# A nanobody against a LysR family regulator from Periweissella cryptocerci

## The starting interface

The target was a LysR family transcriptional regulator from Periweissella cryptocerci, and the binder was a nanobody (VHH). All structures and binding effects described here came from computational prediction, not from experiments.

Target sequence: MKSKDICRGIYYFKEVNMDKTEHMQSFDIRLLYIFSTVAELKSVSRTAEILNLSQPTITKSIHQLEIFLNMSLFTRNKGMMLTAAGQRAYEHSQYVLKSFETFGQIRSKDI

Starting nanobody: DVQLVESGGGLVQPGGSLRLSCAASESIFRGNIMAWYRQGPGEQRELVAVILPDGKAYYADSVKGRFTISRDNAKNMVYLLMSNLRPEDTAVYYCNRLGRGPWGQGTQVTVSS

Predicted complex (target, then binder):
């Protein structure tokens, strides 16, 4: 177990991305916001309209998040339904987005 | 503290109307896309309507033409006018920042023949 945990850490970096610095630098919190919005609206086209972005931008953002997480977030059938992994990612994304919002609301009088 | 309160639910006959209200704190409301959701018995929560800060609105196909979402930016209020109600509209209705917490307790709408 302990030796497996160390090897697992090294293994994950090699399997996910040979350039881990470039991988981490490509992540943008907007990927989570776009993903969660698509999950709520169940529509790429509606998300594009509401966020004032192009549909290719939405699709590319979803793909980038899928690469980052190494998982498929939506099923391939109609309706943009979340996979089981997508549902877990959605739940975690809500936590991250809430924490990010809290960070952005720090004011000098609160310190 | 952050507060979001839904109200205006009740029992109505098919074909009736109700107006739901959502009072939100400024931190929840200001500049945010707001939405109404509903959750029927044994069902997953579903999006009903969305309203942007400038007042542009979007609706689920199941309610389009029957429901109207609106907002009052001065009062931090969101409304849902429901017309021509059907039994399948029976649900707890929630107001929210497009799926982002916090969630209120909701307001029950029951359409019964």
């Amino acid at each position: 177990m302990k030796s497996k945990d160390i090897c697992r850490g090294i293994y994950y970096f090699k399997e996910v991305n040979m350039d881990k610095t470039e991988h981490m630098q490509s992540f943008d919190i907007r990927l989570l916001y776009i993903f969660s919005t698509v999950a709520e609206l169940k529509s790429v086209s509606r998300t594009a309209e509401i966020l004032n972005l192009s549909q290719p931008t939405i699709t590319k953002s979803i793909h980038q998040l899928e690469i980052f997480l190494n998982m498929s977030l939506f099923t391939r059938n109609k309706g943009m339904m979340l996979t089981a992994a997508g549902q877990r990612a959605y739940e975690h994304s809500q936590y991250v987005l809430k924490s990010f919002e809290t960070f952005g609301q720090i004011r000098s009088k609160d310190i | 503290d952050v507060q979001l309160v839904e109200s205006g639910g009740g029992l109505v006959q098919p074909g009736g109307s109700l107006r739901l209200s959502c009072a939100a704190s400024e931190s929840i409301f200001r500049g945010n896309i707001m939405a109404w959701y509903r959750q029927g018995p044994g069902e997953q929560r579903e999006l009903v309507a969305v309203i942007l800060p400038d007042g542009k609105a979007y609706y689920a196909d199941s309610v389009k033409g029957r429901f109207t979402i609106s907002r009052d930016n001065a009062k931090n209020m969101v409304y849902l006018l429901m017309s021509n109600l059907r039994p399948e509209d029976t649900a707890v209705y929630y107001c929210n920042r497009l799926g982002r917490g916090p969630w209120g307790q909701g307001t029950q709408v029951t359409v019964s023949s």

Residues are numbered sequentially along each chain, not by an antibody scheme. The starting design sat against target helices. In its CDR2 loop, Leu52 rested on target Ile50, and Tyr58 lay against target Arg46, Glu49 and Ile50. Framework Tyr37 hydrogen-bonded to target Glu40, while Arg97 in CDR3 formed a salt bridge with target Glu101. Every substitution below was made in the nanobody.

## The CDR loops along the target helices

Trial 1 changed tyrosine 58 to glutamine and glycine 99 to asparagine, and was predicted to be strongly deleterious. The model could no longer place the nanobody reliably. Tyr58 had offered a broad ring to target Arg46, Glu49 and Ile50, while Gly99 had only grazed target Glu40, Tyr90 and Gln94. Losing the ring or adding bulk at 99 could each have been responsible.

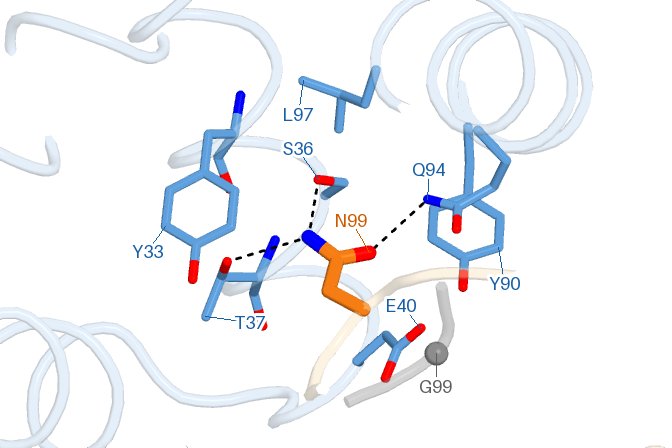
Glycine 99 to asparagine near target Glu40, Tyr90 and Gln94, with the old side chain in gray, the new one in orange and target residues in blue. Dashes in these pictures mark polar contacts in a single prediction; the text counts only contacts that most of the models share.

Trial 2, serine 27 to aspartate with arginine 100 to glutamine, was inferior to the starting design by the score and gave no dependable pose. Ser27 in CDR1 had lightly touched target Glu101 and Gln105, and Arg100 had brushed target Tyr33, Gln94 and Leu97. Both substitutions made the nanobody more negative, perhaps a poor match for target Glu101.

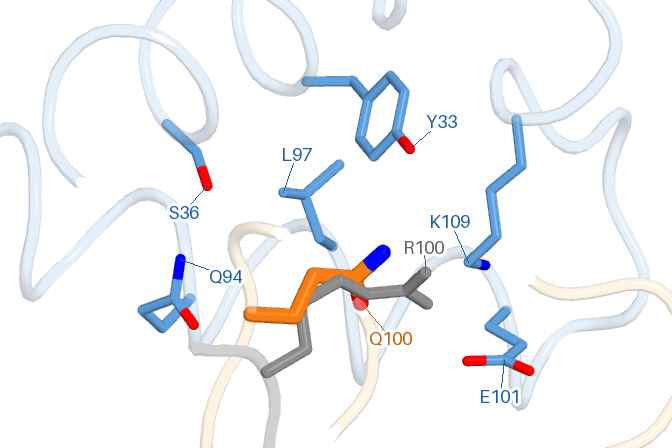
Arginine 100 to glutamine, with target Tyr33, Gln94, Leu97 and Glu101.

Trial 3 changed glycine 99 to arginine alone, and the predicted effect was strongly negative. Again the binding position was uncertain. Although nearby target Glu40 offered an opposite charge, the space beside it, Tyr90 and Gln94 was probably too small for so long a side chain.

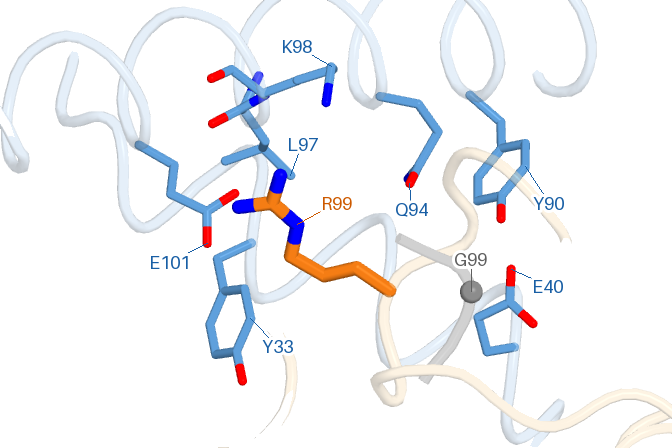
Glycine 99 to arginine, laid onto the earlier design's pose, with target Glu40, Tyr90 and Gln94.

Trial 4 combined leucine 52 to alanine with glycine 101 to proline and was predicted to be beneficial. Ala52 kept only a light touch on target Ile50. Pro101 reached the edges of target Gln94 and Lys98, where glycine had made no lasting contact. Elsewhere, binder Lys56 gained hydrogen bonds to target Asn52 and the backbone of Glu49, and binder Leu98 settled against target Thr37. The smaller residue may have let CDR2 approach more closely, and proline may have stiffened CDR3. This became the best design so far.

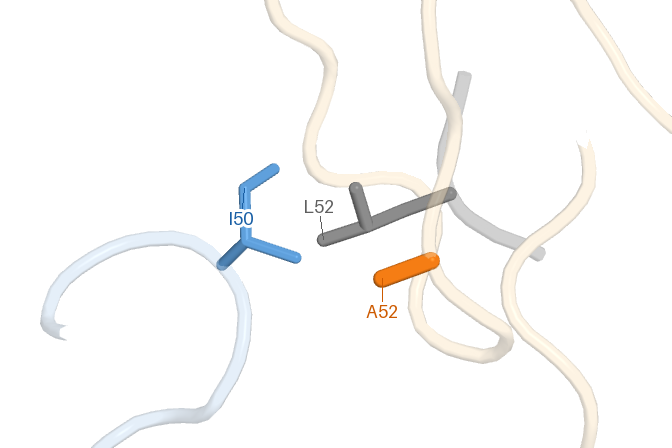
Leucine 52 to alanine beside target Ile50.

Trial 5 changed isoleucine 33 to proline, leucine 98 to isoleucine and glycine 99 to alanine, and was superior by the score. The nanobody shifted on the target. Pro33 in CDR1 kept the contact with target Ile50. Ile98 stayed on target Thr37 but gave up leucine's contact with Glu40 and backbone hydrogen bond to Gln94. Ala99 now fitted against target Ser36 and Thr37, suggesting room for a methyl group.

Binder Tyr37 gained packing on target Glu40, Tyr58 a hydrogen bond to target Glu49, and Arg100 packing on target Tyr33. Lys56 lost its new hydrogen bonds, and Arg100 lost one to target Gln94. No single substitution could be credited, and all three were carried forward.

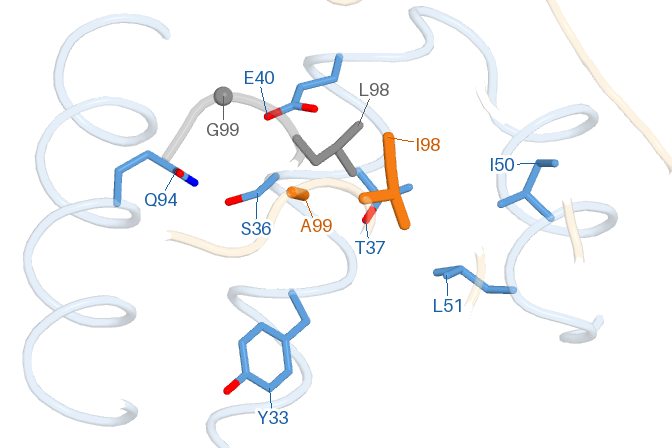
Leucine 98 to isoleucine and glycine 99 to alanine, with target Ser36, Thr37, Glu40 and Gln94.

In trial 6, arginine 100 to methionine had a positive predicted effect. Arginine had leaned on target Tyr33 and formed a salt bridge with target Glu101. Methionine gave up the bridge but lay against both Tyr33 and Leu97 of the target, and the backbone of binder Ala99 gained a hydrogen bond to target Gln94. A flexible nonpolar chain apparently suited this aromatic and aliphatic patch better than a charged one. The variant became the best design so far.

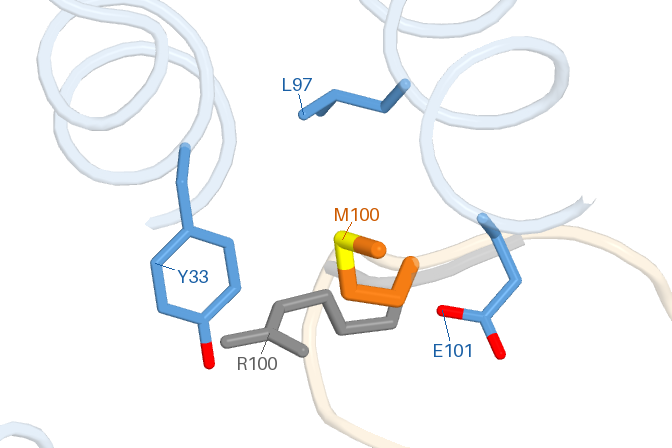
Arginine 100 to methionine, with target Tyr33, Leu97 and Glu101.

## Around target Ser36, Thr37 and Ile50

Trial 7, tyrosine 59 to tryptophan with alanine 99 to lysine, was far inferior by the score. Tyr59 had skimmed target Arg46, whereas tryptophan found no stable partner. Lys99 lost alanine's fit on target Ser36 and Thr37 and its backbone bond to Gln94, making only glancing contacts with Glu40, Tyr90, Gln94 and Leu97. Binder Pro33 picked up target Leu51. As with arginine, excess length at 99 was a likely cause.

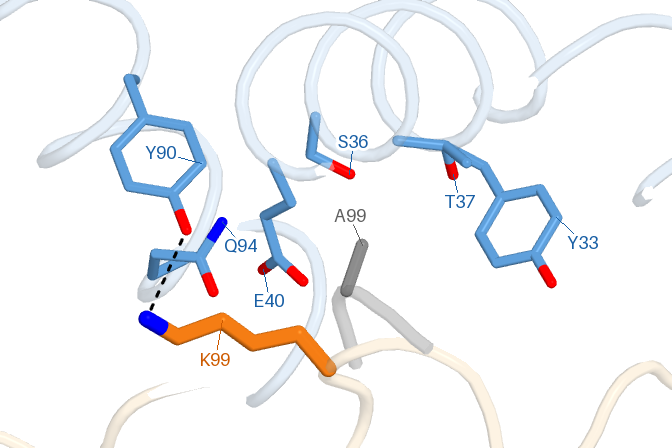
Alanine 99 to lysine, with target Ser36, Thr37, Glu40 and Gln94.

Trial 8 returned alanine 52 to leucine and was predicted to be strongly deleterious. Both residues packed against target Ile50, and the variant even added contacts, from binder Ile98 to target Ile50 and from the Ala99 backbone to target Glu40. The contacts did not explain the loss, but this isolated substitution showed that alanine was preferred in this design, perhaps because it allowed closer seating.

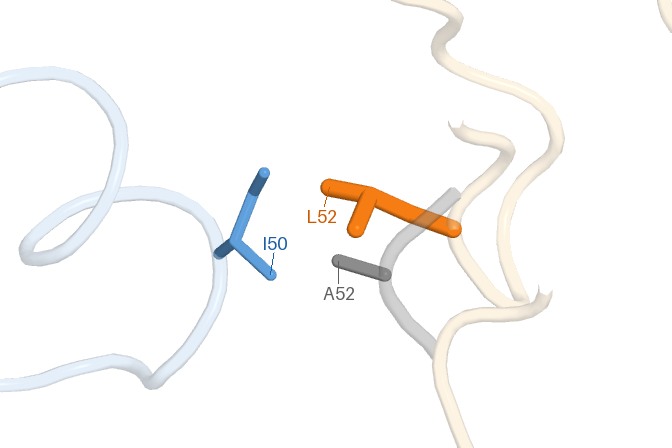
Alanine 52 to leucine beside target Ile50.

Trial 9 changed tyrosine 58 to histidine and alanine 99 to valine, with a negative predicted effect. His58 kept target Arg46, Ile50 and the hydrogen bond to Glu49, but no longer packed on Glu49. Val99 spread across target Tyr33, Ser36, Thr37 and Glu40 while losing the backbone bond to Gln94. Binder Ile98 moved from target Thr37 to Tyr33, and Pro101 left target Gln94. Valine's branch may have displaced the loop.

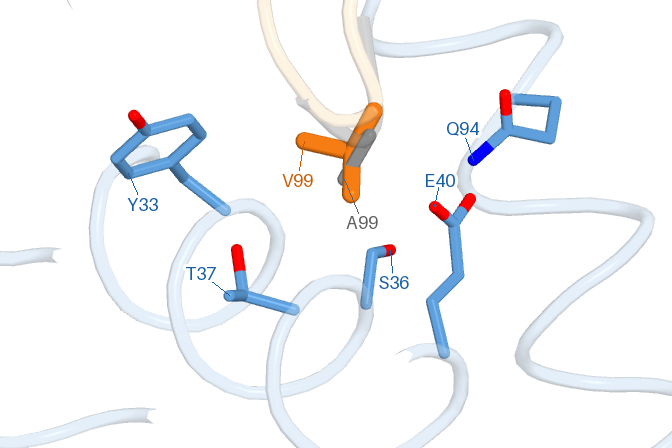
Alanine 99 to valine, with target Tyr33, Ser36, Thr37, Glu40 and Gln94.

## CDR2 and target Arg46, Glu49 and Ile50

Trial 10 paired valine 50 to tryptophan with lysine 56 to tyrosine and was far inferior by the score. No trustworthy pose emerged. Val50 had sat against target Ile50, while Lys56 had only skirted target Glu49 and Ile50. Large rings may have crowded this close-fitting region.

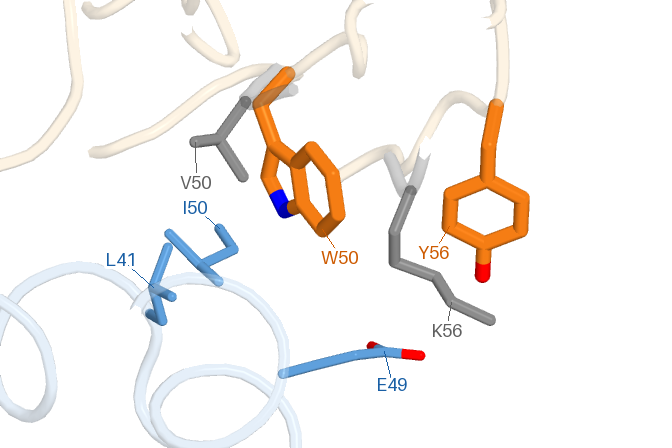
Valine 50 to tryptophan and lysine 56 to tyrosine, with target Leu41, Glu49 and Ile50.

For trial 11, valine 50 to threonine with tyrosine 58 to glutamine, the predicted effect was strongly negative. Thr50 still met target Ile50. Gln58 hydrogen-bonded to target Arg46 and Glu49 and packed on Arg46, but lacked the ring's packing on Glu49 and Ile50. Binder Ala52 also left target Ile50 as Ile98 reached it, and Ala99 traded target Thr37 for Glu40. Extra hydrogen bonds seemingly could not make up for more polar surroundings at target Ile50.

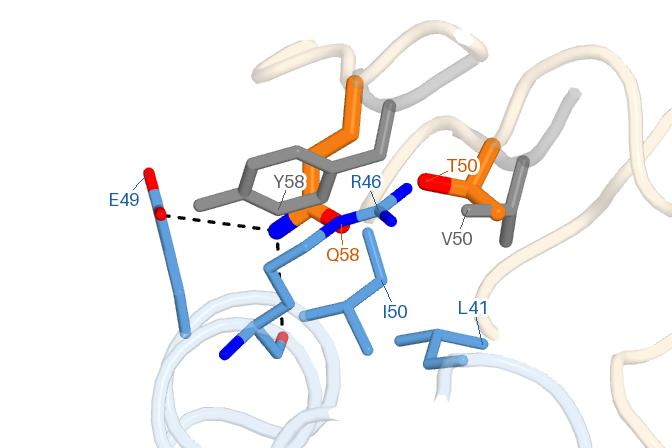
Tyrosine 58 to glutamine and valine 50 to threonine, with target Arg46, Glu49 and Ile50.

Trial 12 changed valine 50 to alanine, lysine 56 to isoleucine and proline 101 to alanine, and was predicted to be deleterious. Ala50 scarcely reached target Ile50, and Ile56 stayed as peripheral as lysine. Ala101 replaced proline's packing on target Gln94, Leu97 and Lys98 with a backbone hydrogen bond to Gln94. Binder Tyr58 lost target Glu49 and Ile50 and met Leu41, while binder Leu47 and Ile98 gained target Glu40 and Tyr33, respectively. The smaller side chains probably loosened both loops' fit.

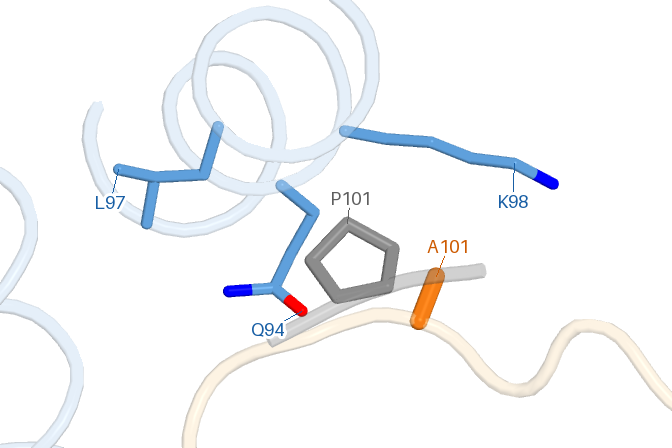
Proline 101 to alanine, with target Gln94, Leu97 and Lys98.

## CDR3 between target Tyr33 and Gln94

Trial 13, arginine 97 to asparagine with alanine 99 to leucine, was predicted to be strongly deleterious. Short, neutral Asn97 could not keep the salt bridge and only grazed target Glu101. Leu99 rested on target Tyr33, abandoning Ser36, Thr37 and Gln94. Binder Ile98 lost target Thr37, and Pro101 lost target Leu97. The lost charge and the added bulk could both have contributed.

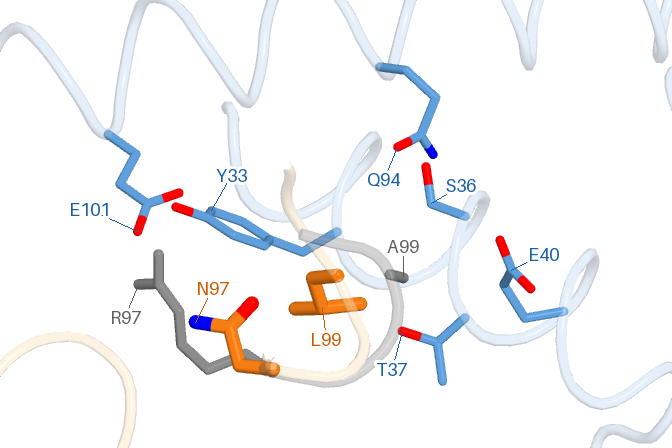
Alanine 99 to leucine and arginine 97 to asparagine, with target Tyr33, Ser36, Thr37 and Glu101.

Trial 14 changed tyrosine 58 to phenylalanine, alanine 99 to methionine and proline 101 to threonine, and was far inferior by the score. Phe58 preserved the ring's packing but had no hydroxyl to bond with target Glu49. Met99 retained only target Ser36, Thr101 retained only target Lys98, and binder Met100 came off target Tyr33. Since both loops lost contacts, the hydroxyl's own value remained unclear.

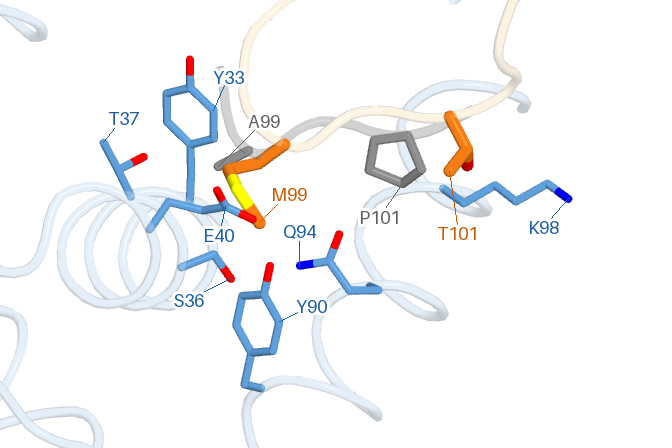
Alanine 99 to methionine and proline 101 to threonine, with target Ser36, Thr37, Gln94 and Lys98.

Trial 15 combined lysine 56 to glutamine, isoleucine 98 to threonine and proline 101 to isoleucine, with a strongly negative predicted effect. Gln56 gained packing and a hydrogen bond at target Glu49. Thr98 exchanged packing on target Thr37 for a hydrogen bond to target Tyr33, and Ile101 contacted target Gln94, Tyr95 and Lys98 but not Leu97. Binder Ala99 gained a backbone bond to target Glu40 but left Thr37, and Met100 left target Tyr33. The new polar contacts apparently did not offset the disturbed CDR3 packing.

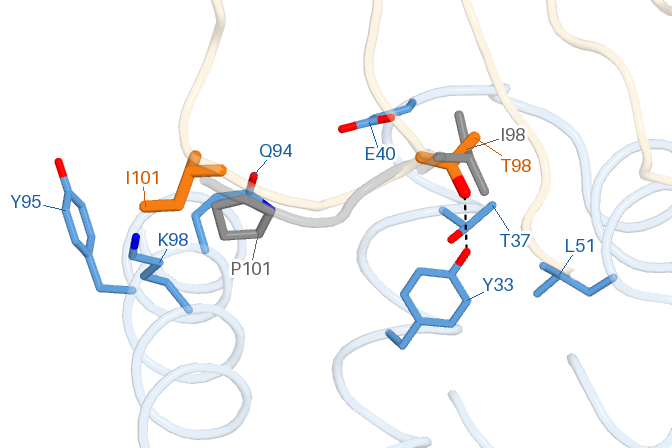
Proline 101 to isoleucine and isoleucine 98 to threonine, with target Tyr33, Thr37, Gln94, Tyr95 and Lys98.

Trial 16, isoleucine 98 to tryptophan with alanine 99 to glutamate, was predicted to be strongly deleterious. The model found no convincing placement. Both residues were larger than those that had fitted against target Ser36 and Thr37, and Glu99 may also have been repelled by target Glu40.

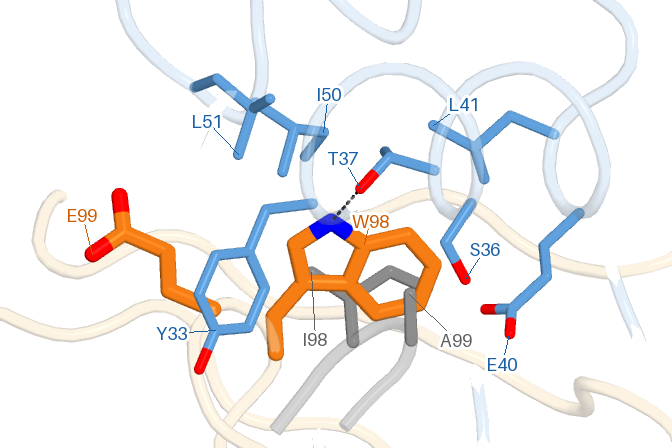
Isoleucine 98 to tryptophan and alanine 99 to glutamate, with target Ser36, Thr37 and Glu40.

## The resulting interface

The best design overall came from trial 6 and carried Pro33, Ala52, Ile98, Ala99, Met100 and Pro101. It was far superior to the start by the score, and its interface was predicted with confidence. Besides Tyr37, the framework contributed Gln3, hydrogen-bonded to target Gln105, and Leu47, resting on target Leu41.

Final nanobody: DVQLVESGGGLVQPGGSLRLSCAASESIFRGNPMAWYRQGPGEQRELVAVIAPDGKAYYADSVKGRFTISRDNAKNMVYLLMSNLRPEDTAVYYCNRIAMPPWGQGTQVTVSS

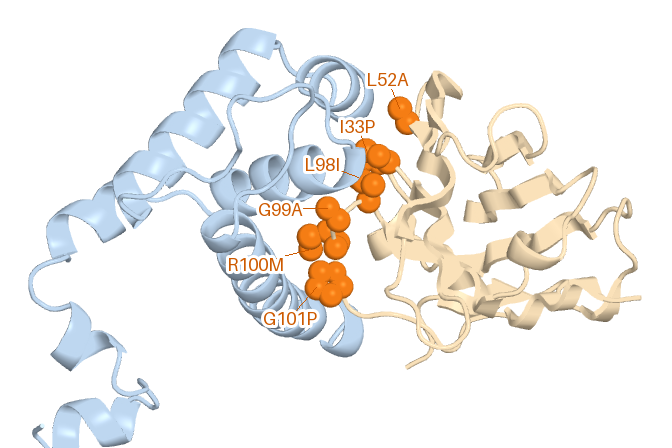
The final complex, with the target in pale blue, the binder in pale orange and the side chains that differ from the start as orange spheres.

## What the predictions favored

Around target Ile50, the predictions favored compact nonpolar binder residues, Pro33, Val50 and Ala52, beside a Tyr58 that covered target Arg46, Glu49 and Ile50. In CDR3 they favored Ile98 on target Thr37, a small Ala99 against target Ser36 and Thr37 with its backbone bonded to Gln94, a nonpolar Met100 on target Tyr33 and Leu97, and Pro101 against target Gln94, Leu97 and Lys98. Binder Tyr37 and Arg97 supplied polar partners for target Glu40 and Glu101.

Single substitutions gave the firmest evidence, favoring alanine over leucine at 52, methionine over arginine at 100, and glycine over arginine at 99. The other preferences were inferred from combined changes or retained contacts. Taken together, the predictions argued against anything larger than alanine at 99, tryptophan at 50 or 98, replacing Tyr58 or Pro101, and trading close nonpolar packing for extra hydrogen bonds.